Nanobody variants against an Mth938 domain-containing protein

Target, the Mth938 domain-containing protein of Didymodactylos carnosus: MDENADVRKKSPKINSISWGHMDVDGIGKGKDFKLYPGGASEWDWNVSNTKHTPGIQLMDVEELIRHESEYIVLSKGMKNQLEISKEVREHLENVKGSSSIKEYYIKTTEEAVEIYNKLANGNKRVGALIHSTC

Starting nanobody, numbered sequentially like the target: QVQLVESGGGLVQAGGSLRLSCVVSGSTKDVVRKGWYRQAPGKQRELVAAIYSLGYINYVDSVKGRFTISKDNAKKTVYLQMNSLKPEDTADYFCNLLMLTGGLEDVWGQGTQVTVSS

Predicted structure:
């Protein structure tokens, strides 16, 4: 009985989301999060120079991959105003279906959170960038 | 496998009310979003209202304050209460589920017609 063979870190559940507010189980509350197997951290747009246009930067997606995410969920904000940069779209298409990245989803925040939680609750190694405002 | 049956449409005078129902048969474990869409003649199908498992609700601006989406999980039913109806609300109304079964998949009902006369 070696249940420790599955000691890989689990992606934390999102307990609630509303405009400007997100509660991540075992982590805390905030507005924007990077989530991945083993934890979550505040998603500071200034670190990657993220803006609504051209959108999510490859640096933040690569962080999810470095934490061994096999599924990637990217949120476009609750008002669908956060874009996904061309570099990110091209990278994800190039690696989708590989041994490391099985699938990705780009959705409004409410849909993204639902997809993330279903994958996390199904013990998938899922990473996400979740933006709880526009 | 999952099937949606809408009911409650009909002819109503402007200012009136209707309540649409959508009964879901089959498993709901993979549902990520429940919603109502509408399509008027010659127009694209548009989202009217959506409800999520965490309780978040979205409405298109033109129906805010007049329409209310709700669900009854025990009856596997999604409702759309439509008050203060206007002629521009005339459309076919479709129940929709967005499901995560391996990929993302929309499941649609056959629709129920709402006609609002002046």

All structures and changes in binding described here are computed predictions, not experimental observations.

1. The binder's Ser53, in CDR2, hydrogen-bonds to the target's helical Glu114 through both backbone and side chain. How would Ser53Gln change predicted engagement relative to the starting design, the first reference? It strengthens engagement and becomes the reference. Gln53 keeps the backbone bond and lies against Glu114, so added contact may outweigh the lost hydroxyl bond.

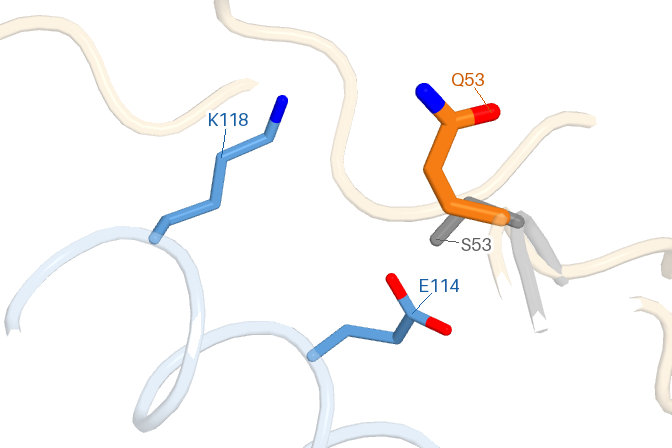
Ser53Gln beside Glu114 and Lys118, with the old side chain gray, the new one orange and target residues blue. In every panel, a dashed line is a polar contact in that particular model; a bond that most other predictions lack is treated as absent in the text.

2. In CDR2, Tyr52 rests on the target's Glu110, Glu111 and Glu114, while Gln53 touches and hydrogen-bonds to Glu114. Do Tyr52Phe and Gln53Glu together improve, impair or maintain predicted binding? They likely improve it, and both are carried forward. The contacts stay the same, leaving the gain unexplained, and neither mutation can be credited alone.

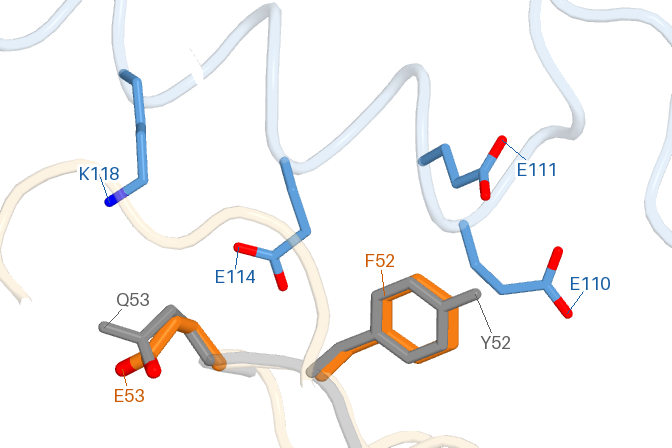
Tyr52Phe and Gln53Glu with the target's Glu110, Glu111, Glu114 and Lys118.

3. The binder's Tyr56, also in CDR2, leans on and hydrogen-bonds to the target's Glu110. Is Tyr56Gln predicted to improve on the reference? Yes, greatly, and it becomes the new reference. Gln56 touches Met78 and Glu110 and hydrogen-bonds to the backbone of Ile17, in a target strand. A slim, flexible amide probably reaches that backbone more easily than a rigid ring.

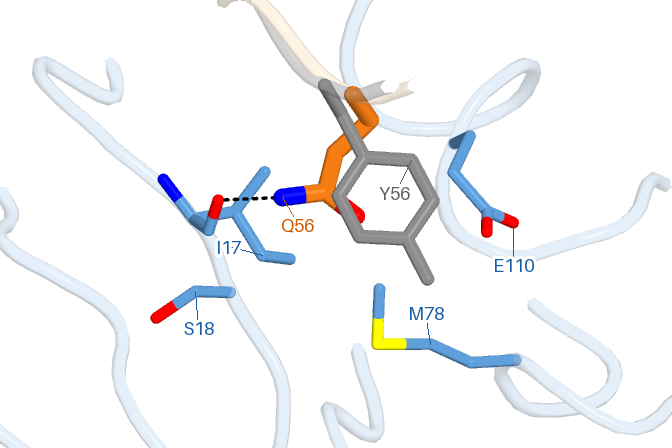
Tyr56Gln with the target's Ile17, Ser18, Met78 and Glu110.

4. Asn58 in CDR2 hydrogen-bonds to the target's Glu110, and Leu98 in CDR3 only grazes Glu111. Is a variant with Asn58Gly and Leu98Ala modelled as tighter or looser than the reference? Much looser, so it is dropped. Gly58 has no lasting target contact, while Ala98 still grazes Glu111. The lost bond, the smaller side chain at 98, or both could be responsible.

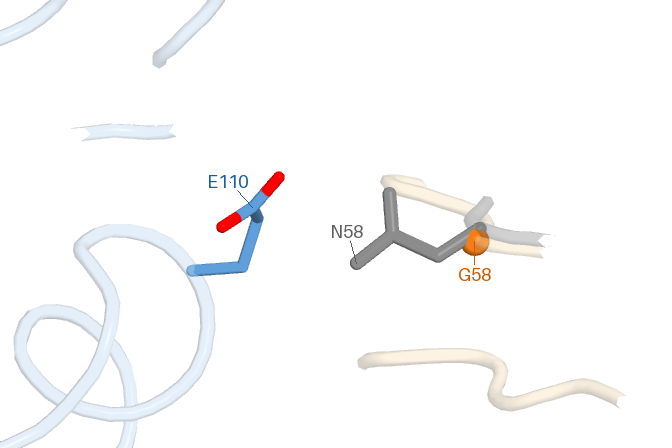
Asn58Gly near the target's Glu110.

5. The binder's Leu54, in CDR2, touches the target's Asn15 and bonds to Glu114 through its backbone. Does Leu54Tyr compromise predicted binding? Yes, severely, and leucine stays. The variant cannot be placed reliably on the target, so its contacts are unknown. The ring may be too bulky for the space between strand and helix.

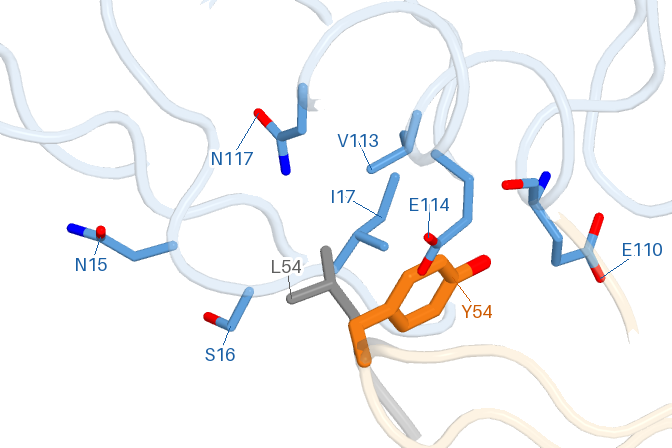
Leu54Tyr among the target's Asn15, Ser16, Ile17, Glu110, Val113, Glu114 and Asn117.

6. The binder's Leu98 makes only glancing contact with the target's Glu111. How would Leu98His change modelled engagement? It weakens it greatly and is not kept. His98 finds no steady partner and the binder shifts, losing its links from Val31 to Lys118, Arg33 to Glu111 and Leu104 to Tyr105. Leucine may therefore support the shape of the binding loops.

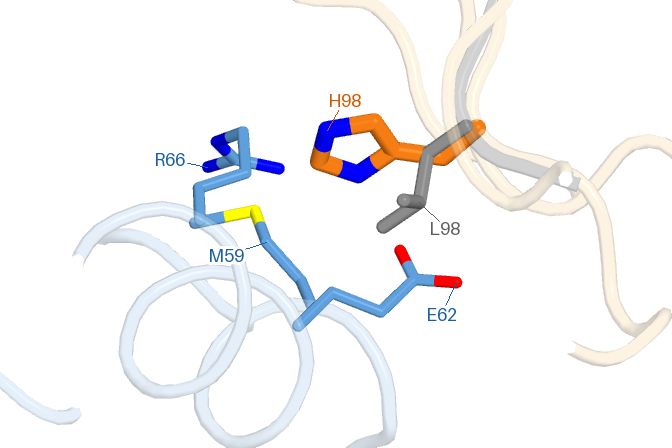
Leu98His, with the old binder laid onto the new pose, near the target's Met59, Glu62 and Arg66.

7. Lys29 in CDR1 hydrogen-bonds through its backbone to the target's Lys118. Does Lys29Asp improve, impair or maintain predicted binding? It likely maintains it, and the reference is unchanged. Asp29 makes the same bond, which needs no particular side chain and presumably explains why reversing the charge matters so little.

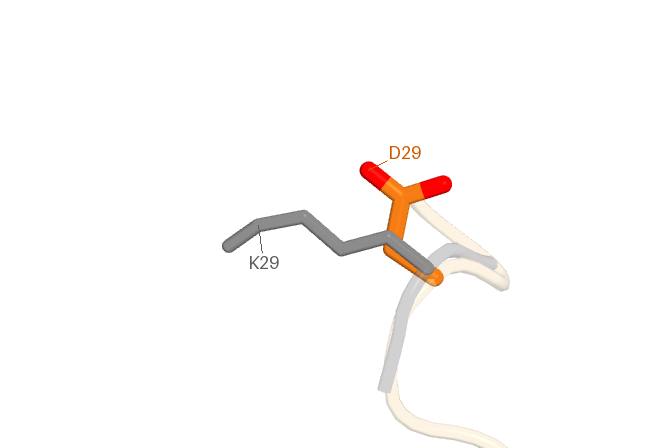
Lys29Asp, with no target residue close enough to be drawn.

8. The binder's Phe52 lies across the target's Glu110, Glu111 and Glu114. Is Phe52Pro expected to be an improvement? No, it is a large step backward and is discarded. No dependable pose emerges. Proline removes the broad aromatic face and constrains the backbone, either of which could unsettle CDR2.

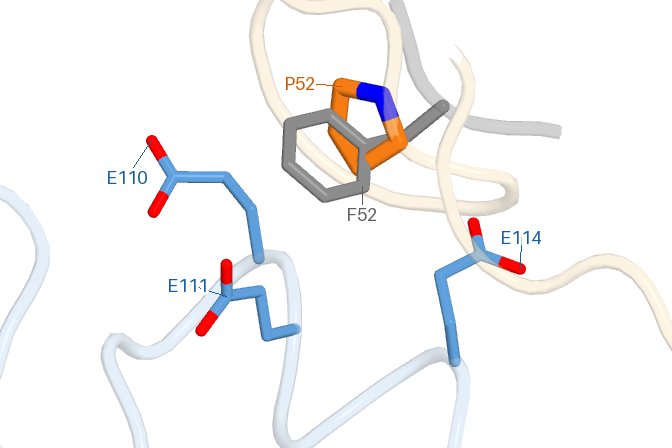
Phe52Pro, laid onto the earlier design's pose, beside the target's Glu110, Glu111 and Glu114.

9. The binder's Leu98 just brushes the target's Glu111. Is the Leu98Asn variant predicted to bind more tightly or more loosely? Far more loosely, so leucine remains. Asn98 has no persistent target contact. Losing so faint a touch hardly explains the result; as with histidine, a polar group may fail to replace leucine's hydrophobic support within the binder.

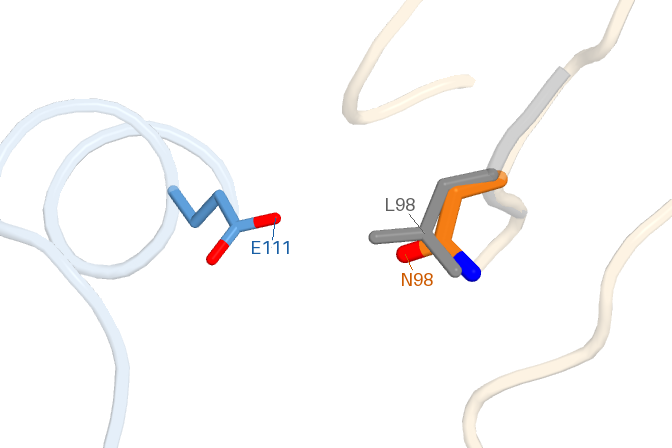
Leu98Asn near the target's Glu111.

10. The binder's Asn58 hydrogen-bonds to the target's Glu110. Does Asn58Lys compromise computed binding? No, it roughly matches the reference, which is retained. Lys58 lies against Glu110, forms a salt bridge with it and hydrogen-bonds to the backbone of Met78. The cost of ordering and desolvating a long, charged side chain may offset these additions.

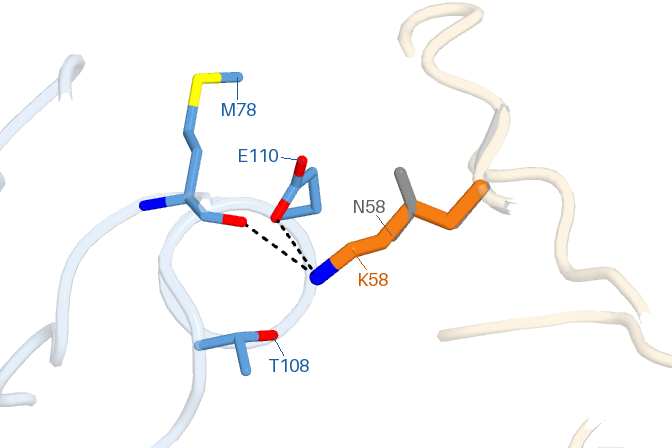
Asn58Lys with the target's Met78, Thr108 and Glu110.

11. Leu104 in CDR3 nestles against the target's strand residue Tyr105 and helix residue Ile115. How would Leu104Pro change predicted engagement? It weakens it and is set aside. Pro104 keeps both partners and adds Lys107, while the binder's Leu100 leaves Tyr105 and meets Ile115. Despite further new contacts from Glu53 and Leu98, the stiffened loop probably fits less well.

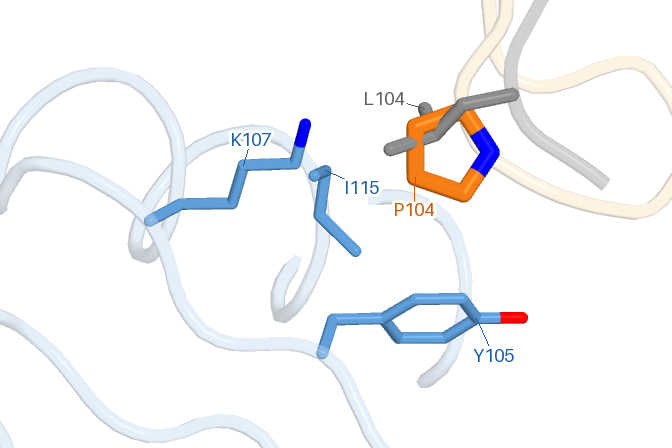
Leu104Pro with the target's Tyr105, Lys107 and Ile115.

12. The binder's Leu54 contacts the target's Asn15 and Glu114, and Asn58 bonds to Glu110. Do Leu54Met and Asn58His together improve, impair or maintain modelled binding? They likely impair it badly, and neither is kept. Met54 retains the backbone bond and spreads over Ile14, Asn15, Ser16, Ile17 and Val113, but His58 has no stable partner and Gln56 loses Met78. Those losses may outweigh the wider contact, though the mutations' effects cannot be separated.

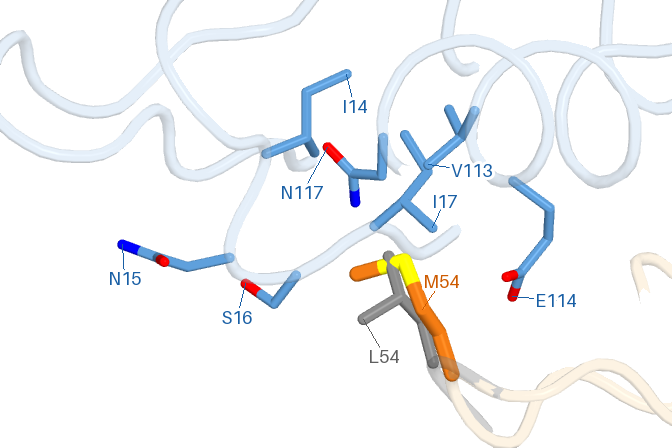
Leu54Met among the target's Ile14, Asn15, Ser16, Ile17, Val113, Glu114 and Asn117.

13. Leu100 in CDR3 sits against the target's Tyr105 and Leu119. Is Leu100Tyr predicted to improve on the reference? No, it is far worse and is left behind. The model settles on no trustworthy arrangement of the complex. This hydrophobic patch may lack room for a larger ring with a polar tip.

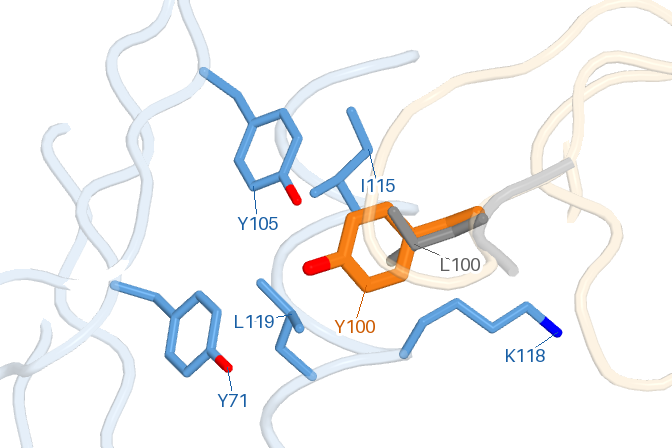
Leu100Tyr, laid onto the earlier design's pose, with the target's Tyr71, Tyr105, Ile115, Lys118 and Leu119.

14. The binder's Leu104 touches the target's Tyr105 and Ile115. Is the Leu104Gly variant expected to be tighter or looser? Looser, so the reference stands. Gly104 and Leu100 form backbone hydrogen bonds to Lys107 and Tyr105, respectively, and Leu98 meets Glu111 and Ile115. However, Phe52 loses Glu111, and Gln56 loses Ile17 and Met78. Removing the side chain seems to draw CDR3 inward at the expense of CDR2.

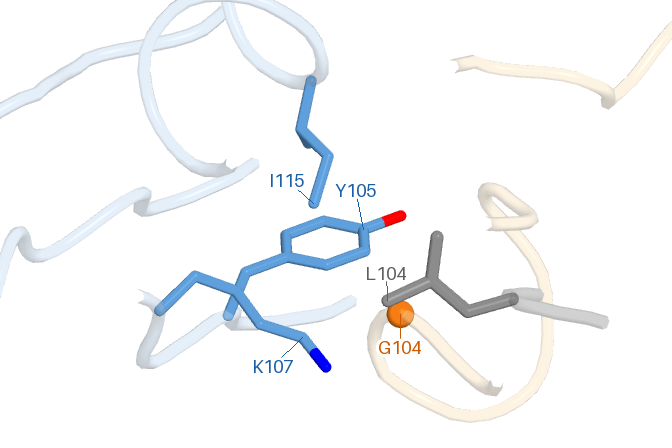
Leu104Gly with the target's Tyr105, Lys107 and Ile115.

15. Arg33 in CDR1 forms a salt bridge with the target's Glu111. Does Arg33Tyr compromise predicted binding? Yes, heavily, and arginine stays. Tyr33 merely rests against Glu111, and the binder's Asn58 loses its bond to Glu110, although Glu53 gains contact with Glu114. A neutral ring apparently cannot replace a positive charge facing this acidic helix.

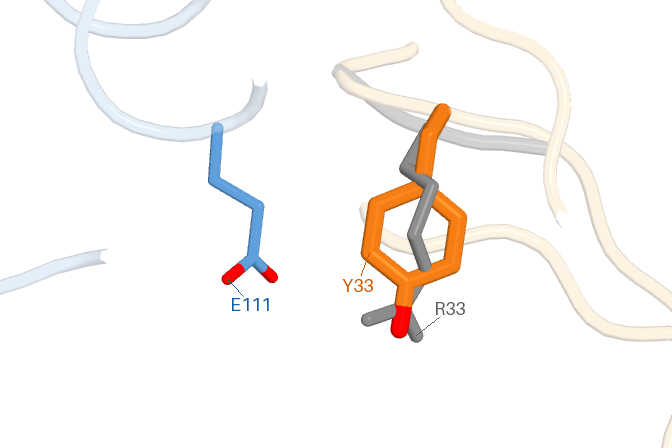
Arg33Tyr beside the target's Glu111.

16. The binder's Glu53 bonds through its backbone to the target's Glu114, and Leu98 skims Glu111. How would Glu53Arg with Leu98Lys change computed engagement? The pair weakens it sharply and is rejected. Although positive charges might seem suited to these glutamates, no credible pose is found. The other replacements of Leu98 make lysine a plausible cause, but arginine may contribute too.

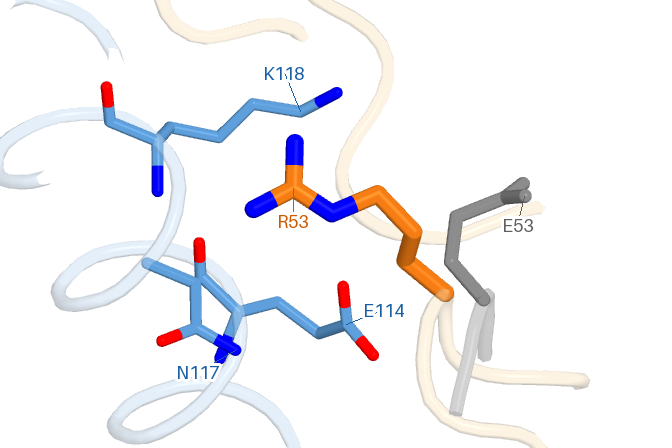
Glu53Arg, laid onto the earlier design's pose, with the target's Glu114, Asn117 and Lys118.

17. The binder's Phe52 covers the target's Glu110, Glu111 and Glu114. Does Phe52Thr improve, impair or maintain predicted binding? It likely impairs it greatly, so phenylalanine is retained. Thr52 reaches Glu110 and Glu114 but not Glu111. Together with the proline result, this suggests that a broad ring is needed to span the glutamates' aliphatic stems.

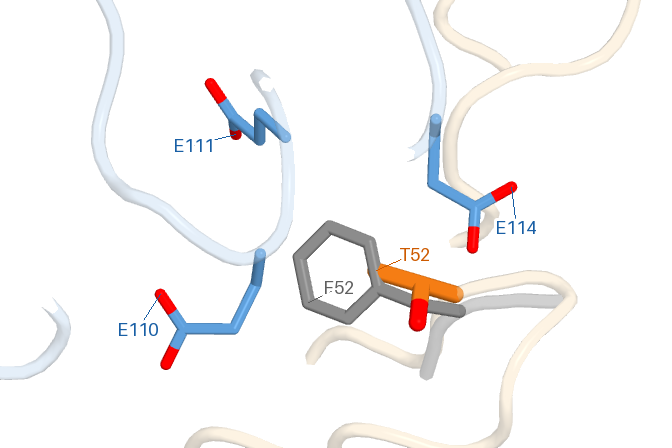
Phe52Thr with the target's Glu110, Glu111 and Glu114.

18. The binder's Leu104 fits against the target's Tyr105 and Ile115. Is Leu104Phe modelled as an improvement? No, it is a major setback and is not adopted. Phe104 keeps those partners and adds Lys107, while Gln56 loses Met78. The ring may nudge the binder out of position, and the proline and glycine results also suggest that leucine's size and shape suit this spot.

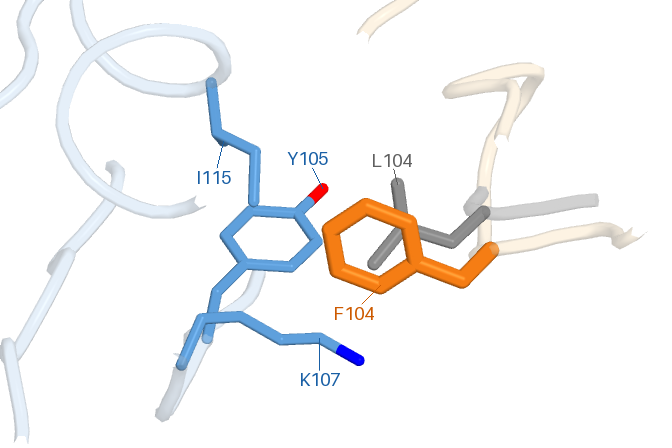
Leu104Phe with the target's Tyr105, Lys107 and Ile115.

The best design overall is variant 3, which carries Tyr52Phe, Ser53Glu and Tyr56Gln. It has a confidently modelled interface and is predicted to bind far better than the starting nanobody.

Its sequence: QVQLVESGGGLVQAGGSLRLSCVVSGSTKDVVRKGWYRQAPGKQRELVAAIFELGQINYVDSVKGRFTISKDNAKKTVYLQMNSLKPEDTADYFCNLLMLTGGLEDVWGQGTQVTVSS

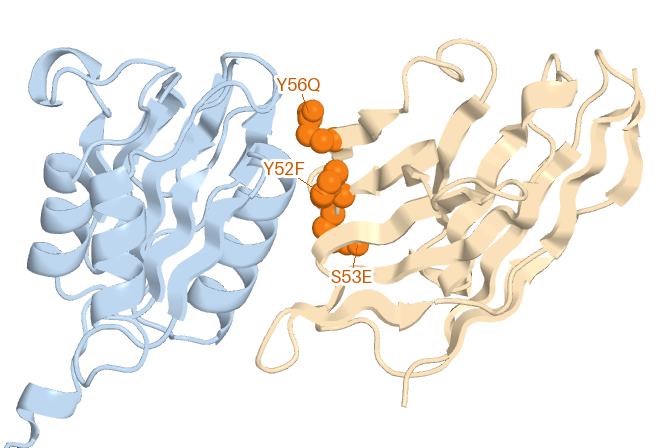
The whole final complex, with the target pale blue, the binder pale orange and side chains that differ from the start as orange spheres.

The predictions favor a binder that covers the target's helix from Glu110 to Leu119 and reaches the neighboring strands. Against the glutamates, they favor a positive Arg33 paired with Glu111 and an aromatic ring at binder position 52. Glutamine at 56, which bonds to the target's Ile17 backbone, gives the largest single gain. Position 58 does about equally well with asparagine or lysine, both able to bond to Glu110.

Backbone hydrogen bonds run from binder positions 53 and 54 to Glu114, and from 29 and 31 to Lys118. Position 29 tolerates either charge, while 53 prefers glutamine to serine and accommodates glutamate alongside Phe52. Leucine is favored at 54, and at 100 and 104 against the hydrophobic patch formed by the target's Tyr105, Ile115 and Leu119. It is also favored at 98, despite scarcely meeting the target.

The predictions argue against bulky rings at binder positions 54, 100 and 104, proline or glycine at 104, small residues at 52, polar residues at 98 and loss of the charge at 33. Extra contacts alone are a poor guide, especially when they come at the cost of existing ones in CDR2.